Antibody variants against ribosomal silencing factor RsfS

The target is bacterial ribosomal silencing factor RsfS: MKGNHILTDPAHDPVHDSEPDPERVEIPADATELAHRIVEIAADKKGNDILLLRTAELTSMADFFVICSGRSDRQVQALAGAIVDELRDDGIRPLGIEGRQSARWILLDFGSVIVHVFAPDEREFYGLERLWGKAAQVVRVV

The starting antibody Fv, numbered sequentially along each chain, is: VH: QVQLVQSGAEVKKPGASVKVSCKASGYGFTLYLINWVRQAPGQGLEWMGEINPTRGKTYYDEKFQGRVTMTRDTSISTAYMELSRLRSDDTAVYYCARSRFFPPYFFDYWGQGTTVTVSS VL: DIQMTQSPSFLSASVGDRVTITCRASQSVDYFLAWYQQKPEKAPKRLIYKASILSSGVPSRFSGSGSGTEFTLTISSLQPEDFATYYCQQWDASLYTFGQGTKLEIK

Predicted starting complex, target first:
């Protein structure tokens, strides 16, 4: 699994592979840590096809989107619940939650990171990954 | 009922700045982005940029980068757009409009518009 | 940047006519296109989003179709209140671009 982690060779100009694109937005370390923590929780709870997108350069909405699926309505609720509960234990609360009742698509808004937990048919229908096709795929866990 | 109510018409001289306000009601202000769009007399619509009210983060069209500043005050559910170093071709009606990324709704509600006239 | 070209720029039609307005993108925009109606001295009103989904409260005589680079707005039976300028708008996940508009006059 490969993210947008850039490691510079100490013997060369540090800007070679990690040189910021003039249009590239700086992302705070805590937003990056949050995004990866959410991926970890979803993976531990057997979430399907977990995708971390870097959106900071494309939109004002968030720095990252996390997209994942559950196999059933119950697993969708369990995934969303686990993310909320484990982050709460870390002192992090969502700014908003949508879609909890139907469990076909649950949105968790953590400010810098937005999490989308889908049932499988809804993920395909709404096409979030195509909508955000320009975003760098930082992590993908199948 | 969703409403976006903008500040009143402005007349400005070249070189000045203008700040237009957009007060939101009837929905959770921080759940949607606010976009700014302008329309010169007899012309089409031109997107200027967006602001995320929760984070204050902005994203501007390159044409306006360096002259436009978008801000908000969440305590009064109000967004602002300021355009500096005005010139006569900035004469236009300025609209705020809300959007949400997913599903892509585009701009479902618009303010009534604010006429800004720049004349020497 | 993606350019959006509407045709025709001006259209005159009679009440009851079927009217079609076309929007062409310089590159594929998938289904990420909206249609707006703007009456004189009023803000635009969204008619259609995601190319074909009708906004709440919009009469069923309006419909949208297309994907990729070519899209149409159809009014199946033109009414007097449909006199307006119509705009398409695309979104490519960062920028929004409007077409130049189609002014529709009722004979």
């Amino acid at each position: 699994m490969k993210g947008n982690h850039i490691l510079t060779d100490p013997a060369h100009d540090p800007v070679h592979d990690s040189e910021p694109d003039p249009e590239r937005v700086e992302i705070p370390a805590d937003a990056t840590e949050l995004a990866h923590r959410i991926v970890e929780i979803a993976a531990d709870k057997k979430g399907n096809d977990i995708l971390l997108l870097r959106t900071a350069e494309l939109t004002s909405m968030a720095d990252f989107f996390v997209i994942c699926s559950g196999r059933s309505d119950r697993q969708v609720q369990a995934l969303a619940g686990a993310i909320v509960d484990e982050l709460r234990d870390d002192g992090i609360r969502p700014l908003g939650i949508e879609g909890r009742q139907s469990a076909r698509w649950i949105l968790l808004d953590f400010g810098s990171v937005i999490v989308h937990v889908f049932a499988p048919d809804e993920r395909e229908f709404y096409g979030l990954e195509r909508l955000w096709g320009k975003a760098a795929q930082v992590v993908r866990v199948v | 009922q969703v409403q976006l109510v903008q500040s009143g018409a402005e007349v400005k001289k070249p070189g000045a700045s203008v700040k237009v306000s957009c007060k939101a009601s009837g929905y959770g202000f921080t759940l949607y982005l606010i976009n700014w769009v302008r329309q010169a007399p007899g012309q089409g619509l031109e997107w200027m940029g967006e602001i995320n009210p929760t984070r204050g983060k902005t994203y501007y069209d390159e044409k306006f980068q360096g002259r436009v500043t978008m801000t908000r005050d969440t305590s009064i559910s109000t967004a602002y757009m300021e355009l500096s170093r005005l010139r006569s071709d900035d004469t236009a009606v300025y609209y705020c409009a809300r959007s949400r990324f997913f599903p892509p709704y585009f701009f479902d509600y618009w303010g009534q518009g604010t006429t800004v006239t720049v004349s020497s | 940047d993606i350019q959006m070209t509407q045709s025709p720029s001006f259209l005159s039609a009679s009440v009851g006519d079927r009217v079609t307005i076309t929007c062409r993108a310089s590159q594929s925009v998938d289904y990420f296109l909206a249609w707006y109606q703007q009456k004189p001295e009023k803000a635009p009103k969204r008619l259609i989003y995601k190319a074909s989904i009708l906004s709440s409260g919009v009469p069923s005589r309006f419909s949208g179709s297309g994907s990729g680079t070519e899209f149409t707005l159809t009014i199946s039976s033109l009414q007097p209140e449909d006199f307006a300028t119509y705009y398409c708008q695309q979104w490519d996940a960062s920028l929004y671009t409007f077409g130049q508009g189609t002014k529709l006059e009722i004979k």

However plausible they seem, all structures and binding effects here are computed, not measured.

What happens when the starting design takes the mutation heavy E50Y? The modelled interaction gets much weaker. The glutamate hydrogen-bonds to target T59 and S60, including the S60 backbone, whereas the tyrosine variant cannot be placed reliably on the target. A bulky ring probably cannot reproduce that close polar fit. The start remains the working design.

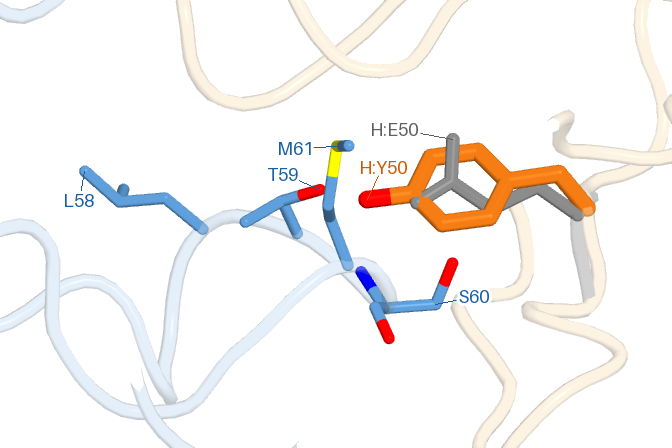
Heavy E50Y is laid onto the earlier pose near target T59 and S60, with the old side chain gray, the new one orange and target residues blue. The close-ups each come from a single predicted structure, whose polar contacts are dashed; the description keeps to bonds found in a majority of the models.

How does heavy L31R, in CDR-H1, fare? It comes out ahead in the prediction and joins the working design. The leucine has no lasting contact with the target, while the arginine grazes target G96 and E98. A long, positive side chain may suit this acidic neighborhood, though such faint contacts leave the explanation tentative.

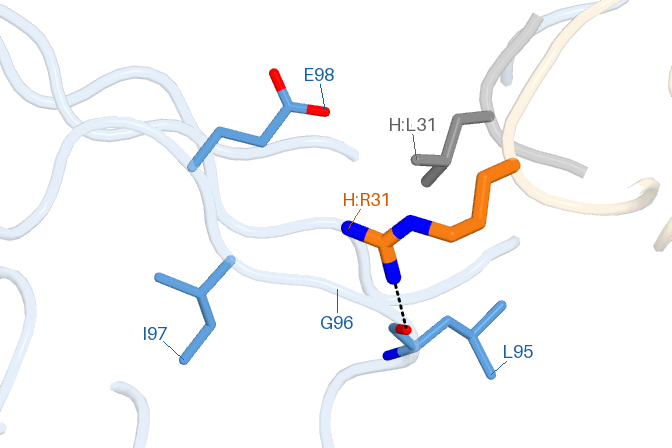
Heavy L31R is shown beside target G96 and E98.

What does heavy E50V do? Predicted binding is greatly reduced, so glutamate stays. Valine's side chain cannot make the hydrogen bonds to target S60, and no dependable pose emerges. Since a small replacement fails as well as a large one, the likely requirement is glutamate's hydrogen bonding.

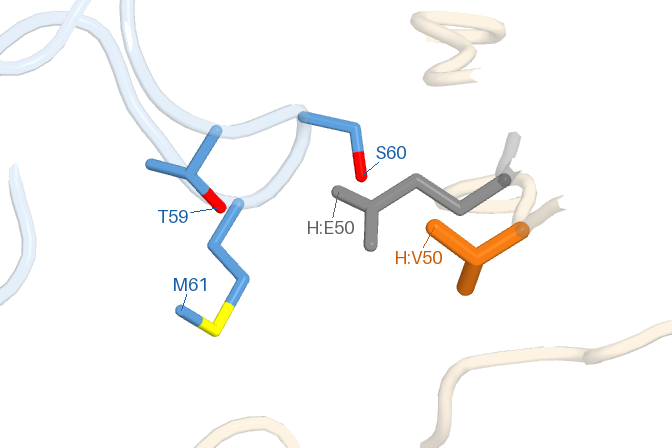
Heavy E50V appears with target T59, S60 and M61.

Does heavy R100N, in CDR-H3, make a difference? Predicted binding is essentially unchanged, and the mutation is not kept. The arginine forms a salt bridge with target E98, while asparagine only brushes target M61. The bridge seems to bring little net benefit, as can happen when water competes for both charges.

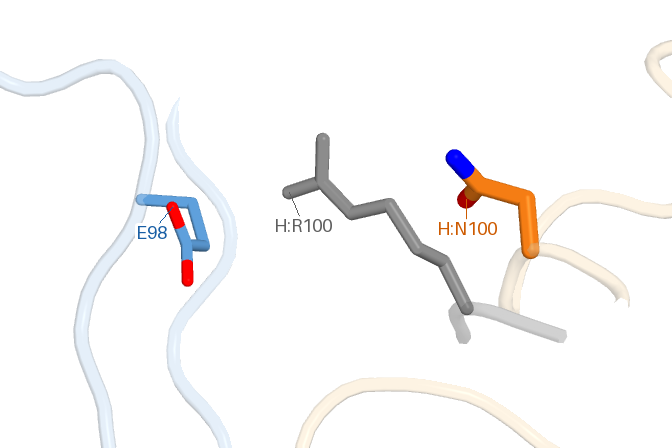
Heavy R100N is drawn next to target E98.

Where does heavy Y59T, in CDR-H2, leave the design? It falls far behind in the prediction and is dropped. The tyrosine rests against target L58, but threonine makes only glancing contact with target T59 and S60. Heavy F102 also loses contact with target L128, suggesting that the tyrosine both covers a hydrophobic spot and helps seat the antibody.

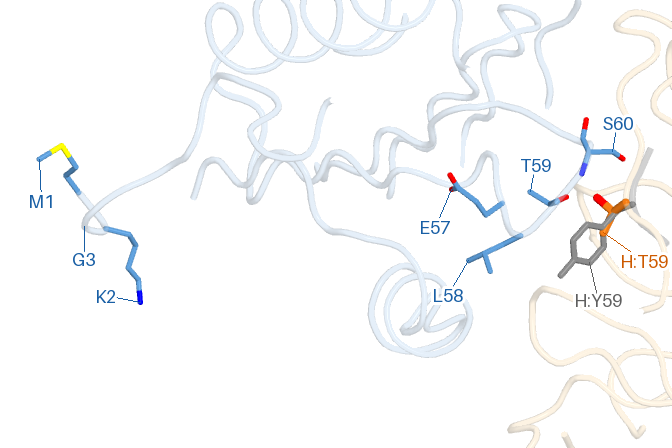
Heavy Y59T is shown near target L58, T59 and S60.

What follows from light D92T, in CDR-L3? The modelled interaction gets stronger, and the working design now carries this mutation alongside heavy L31R. The aspartate's salt bridge with target K134 gives way to a faint threonine contact with target L131. Next door, however, light A93 gains a backbone-to-backbone hydrogen bond with L131 and settles against K134. The benefit probably comes from a closer fit of the loop.

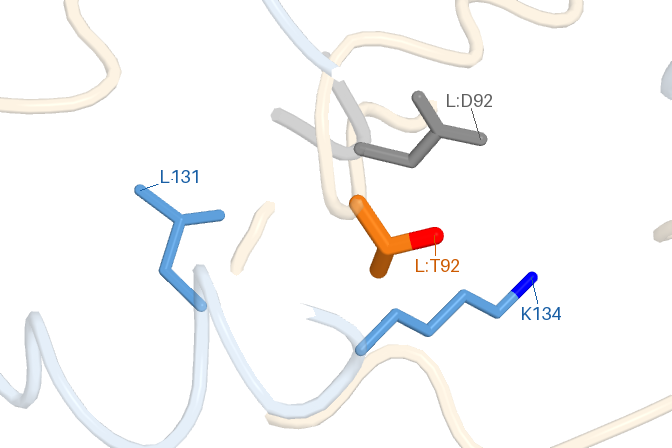
Light D92T appears with target L131 and K134.

How does heavy R55I, in CDR-H2, compare? It is predicted to impair binding, so arginine is retained. The arginine pairs with target D63 and touches target S112, while isoleucine lies against target G111. The pose shifts, and heavy K57 loses its own salt bridge to D63. Positive charge here seems to help hold the loop in register.

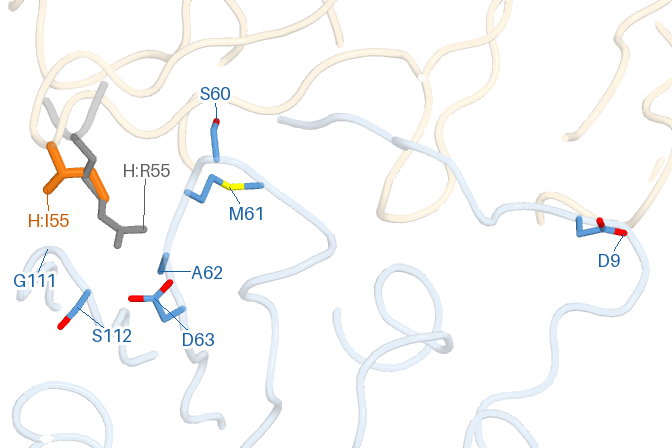
Heavy R55I is drawn with target D63, G111 and S112.

What is the effect of light S94G, in CDR-L3? Predicted binding is reduced, and serine stays. It hydrogen-bonds to the backbone of target L58, whereas glycine merely skims target L58 and W132. Losing that bond, perhaps together with a more flexible loop, would account for the decline.

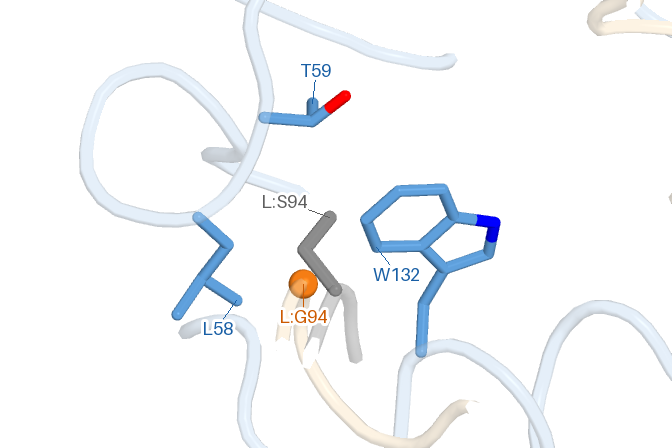
Light S94G is shown beside target L58, T59 and W132.

What about light F32N, in CDR-L1? The modelled interaction gets weaker, and the mutation is set aside. The phenylalanine lies against target R130 and L131, of which asparagine retains only L131. Light K50 picks up a contact with target Y126, apparently without compensating. A polar amide may be a poor neighbor for the target's leucine.

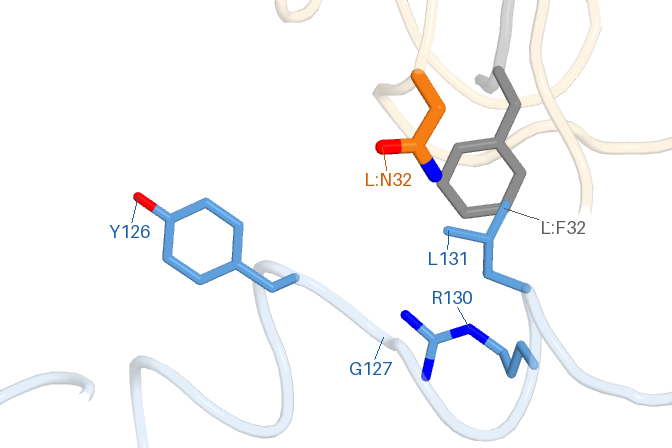
Light F32N appears among target Y126, G127, R130 and L131.

What happens with heavy F102G, in CDR-H3? Predicted binding is greatly improved, and glycine enters the working design. The phenylalanine contacts target M61, F65, W105, L107, I114 and H116, while glycine scarcely reaches W105, L107 and H116. The gains appear nearby: heavy P103 meets target L128, and heavy Y105 meets target M61 and hydrogen-bonds to target W132. Removing the ring plausibly gives the loop room or backbone freedom to settle, so even a side chain rich in contacts may be obstructing its neighbors.

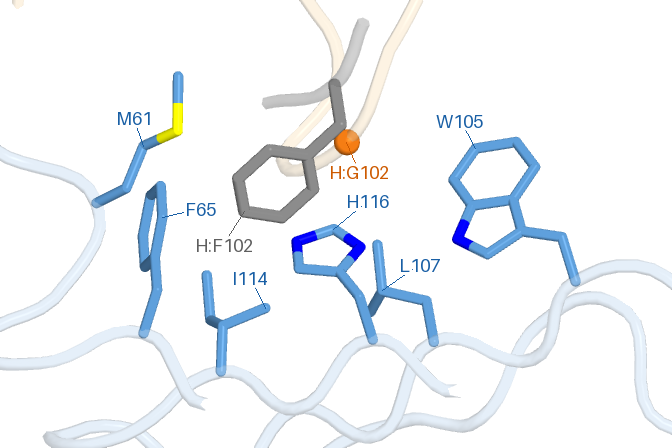
Heavy F102G is shown with target M61, F65, W105, L107, I114 and H116.

Does light K50G, in CDR-L2, change anything? The design comes out about level in the prediction, and lysine remains. The lysine leans on target F125 and hydrogen-bonds to its backbone, while glycine makes no persistent contact. Light D30 and F32 also stop resting against target R130. The contacts do not explain why these losses cost so little.

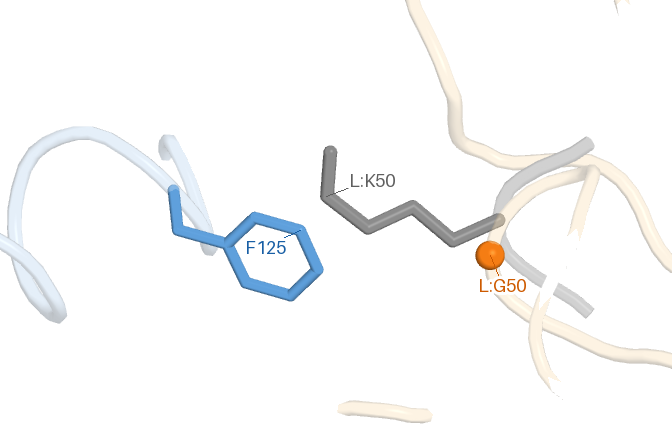
Light K50G is drawn beside target F125.

And what does light K50R do? Predicted binding is again about the same, so the working design stands. Arginine preserves the contact and backbone hydrogen bond with target F125, but brings its positive charge close to target R130. With glycine and arginine both tolerated, this position appears undemanding.

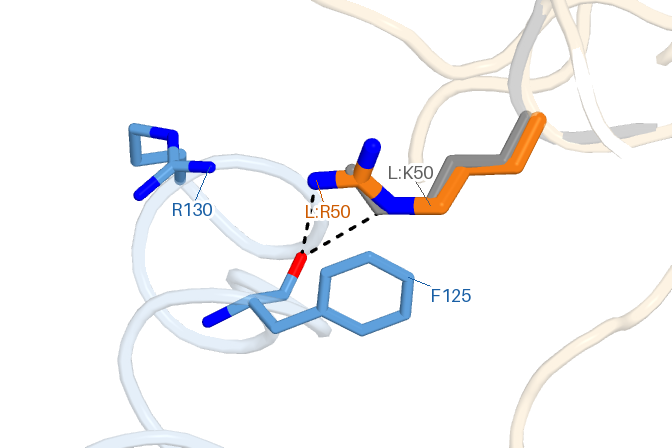
Light K50R appears with target F125 and R130.

How does light I53Y, in the same loop, fare? The modelled interaction holds roughly steady, and isoleucine is kept. Both side chains lie against target F125. The larger ring finds no additional partner, which may be why it offers no advantage.

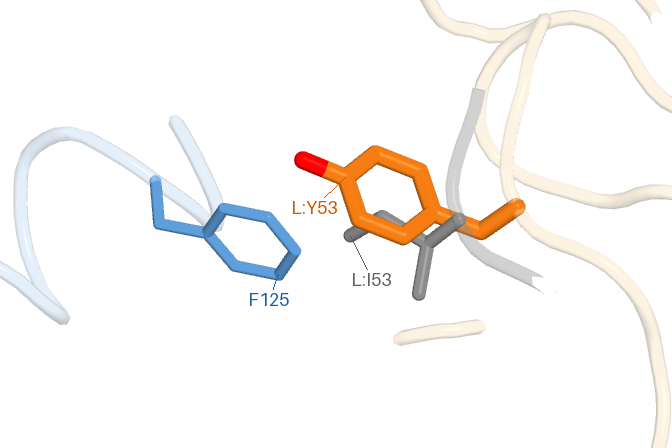
Light I53Y is shown next to target F125.

What comes of heavy G102N? The design lands far behind in the prediction, so glycine stays. Asparagine sits against target W105, where glycine makes only light contact. Heavy P103 then trades target W105 and Y126 for M61 and L131, and heavy P104 also meets L131. Heavy R31 loses a salt bridge that it makes with target D109 in the working design. With phenylalanine and asparagine both well behind glycine, a side chain here seems to disturb the loop's preferred arrangement.

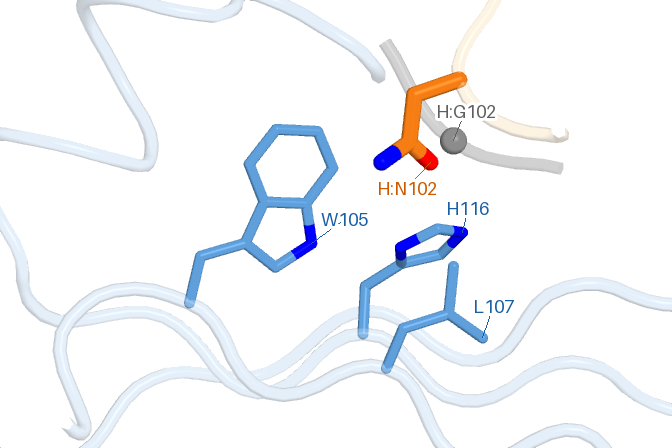
Heavy G102N is shown near target W105, L107 and H116, with the old binder laid onto the new pose.

Where does light F32G leave things? Predicted binding is about unchanged, and the mutation is not adopted. The ring's contacts with target G127, R130 and L131 disappear, heavy Y105 parts from L131, and light D30 no longer rests against R130. These losses do not explain the outcome. The ring appears dispensable here, so the earlier asparagine penalty may reflect the amide itself or the different background, which still had heavy F102.

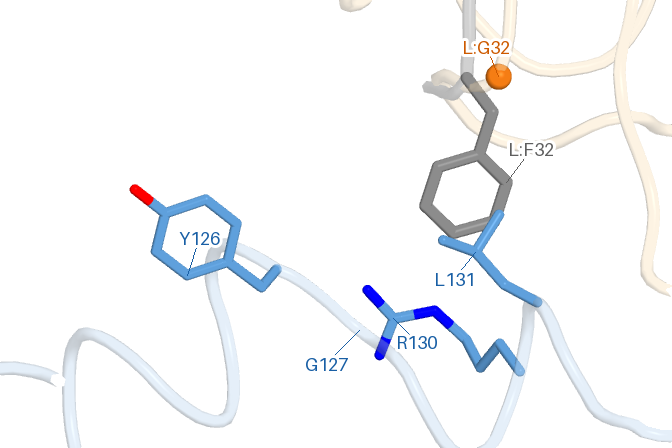
Light F32G is drawn with target Y126, G127, R130 and L131.

What is the result of heavy Y105L, in CDR-H3? It is predicted to impair binding, and tyrosine is retained. The tyrosine spans target M61, L128, L131 and W132 and hydrogen-bonds to W132, whereas leucine reaches only L131. The salt bridge from heavy R31 to target D109 also goes. Hydrophobicity alone seems insufficient, although this comparison cannot separate the ring's reach from the hydrogen bond.

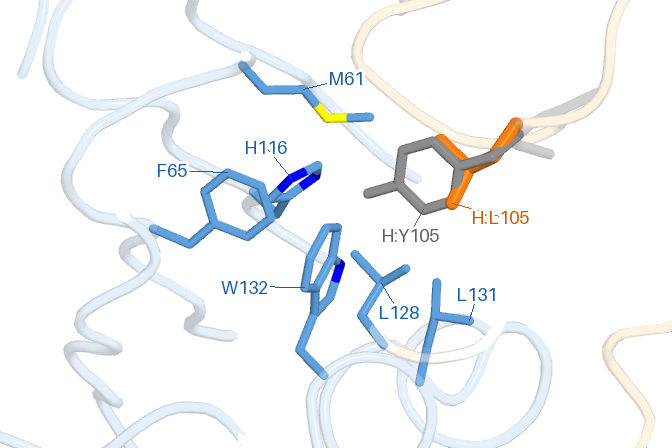
Heavy Y105L appears with target M61, L128, L131 and W132.

The best design overall combines heavy L31R, heavy F102G and light D92T, and comes out far ahead of the start in the prediction: VH: QVQLVQSGAEVKKPGASVKVSCKASGYGFTRYLINWVRQAPGQGLEWMGEINPTRGKTYYDEKFQGRVTMTRDTSISTAYMELSRLRSDDTAVYYCARSRFGPPYFFDYWGQGTTVTVSS VL: DIQMTQSPSFLSASVGDRVTITCRASQSVDYFLAWYQQKPEKAPKRLIYKASILSSGVPSRFSGSGSGTEFTLTISSLQPEDFATYYCQQWTASLYTFGQGTKLEIK

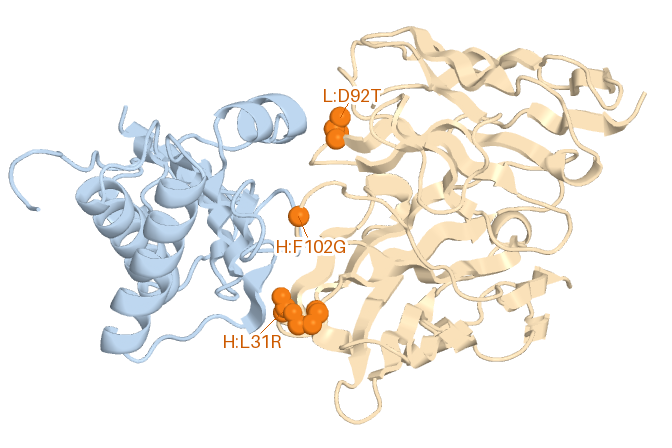
The whole final complex shows the target in pale blue, the binder in pale orange and the side chains that differ from the start as orange spheres.

Along the target loop from L58 to D63, the predictions favor closely matched chemistry. That means glutamate at heavy 50 to hydrogen-bond with target T59 and S60, arginine at heavy 55 to join heavy K57 at target D63, tyrosine at heavy 59 to cover target L58, and serine at light 94, which can bond to that leucine's backbone.

Against the target's hydrophobic surface, they favor glycine at heavy 102, which appears to let heavy P103 and Y105 settle, and tyrosine at heavy 105 to reach from target M61 to W132. Arginine is preferred to leucine at heavy 31, near acidic target residues, and threonine to aspartate at light 92. Heavy 100 and light 50 and 53 tolerate the replacements tried, as does light 32 for glycine.

The predictions argue most strongly against tyrosine or valine at heavy 50, threonine at heavy 59, and phenylalanine or asparagine at heavy 102. They also disfavor isoleucine at heavy 55, leucine at heavy 105, glycine at light 94 and, in the background tested, asparagine at light 32. Above all, they appear to favor residues that let a whole loop fit, even when those residues make little contact themselves.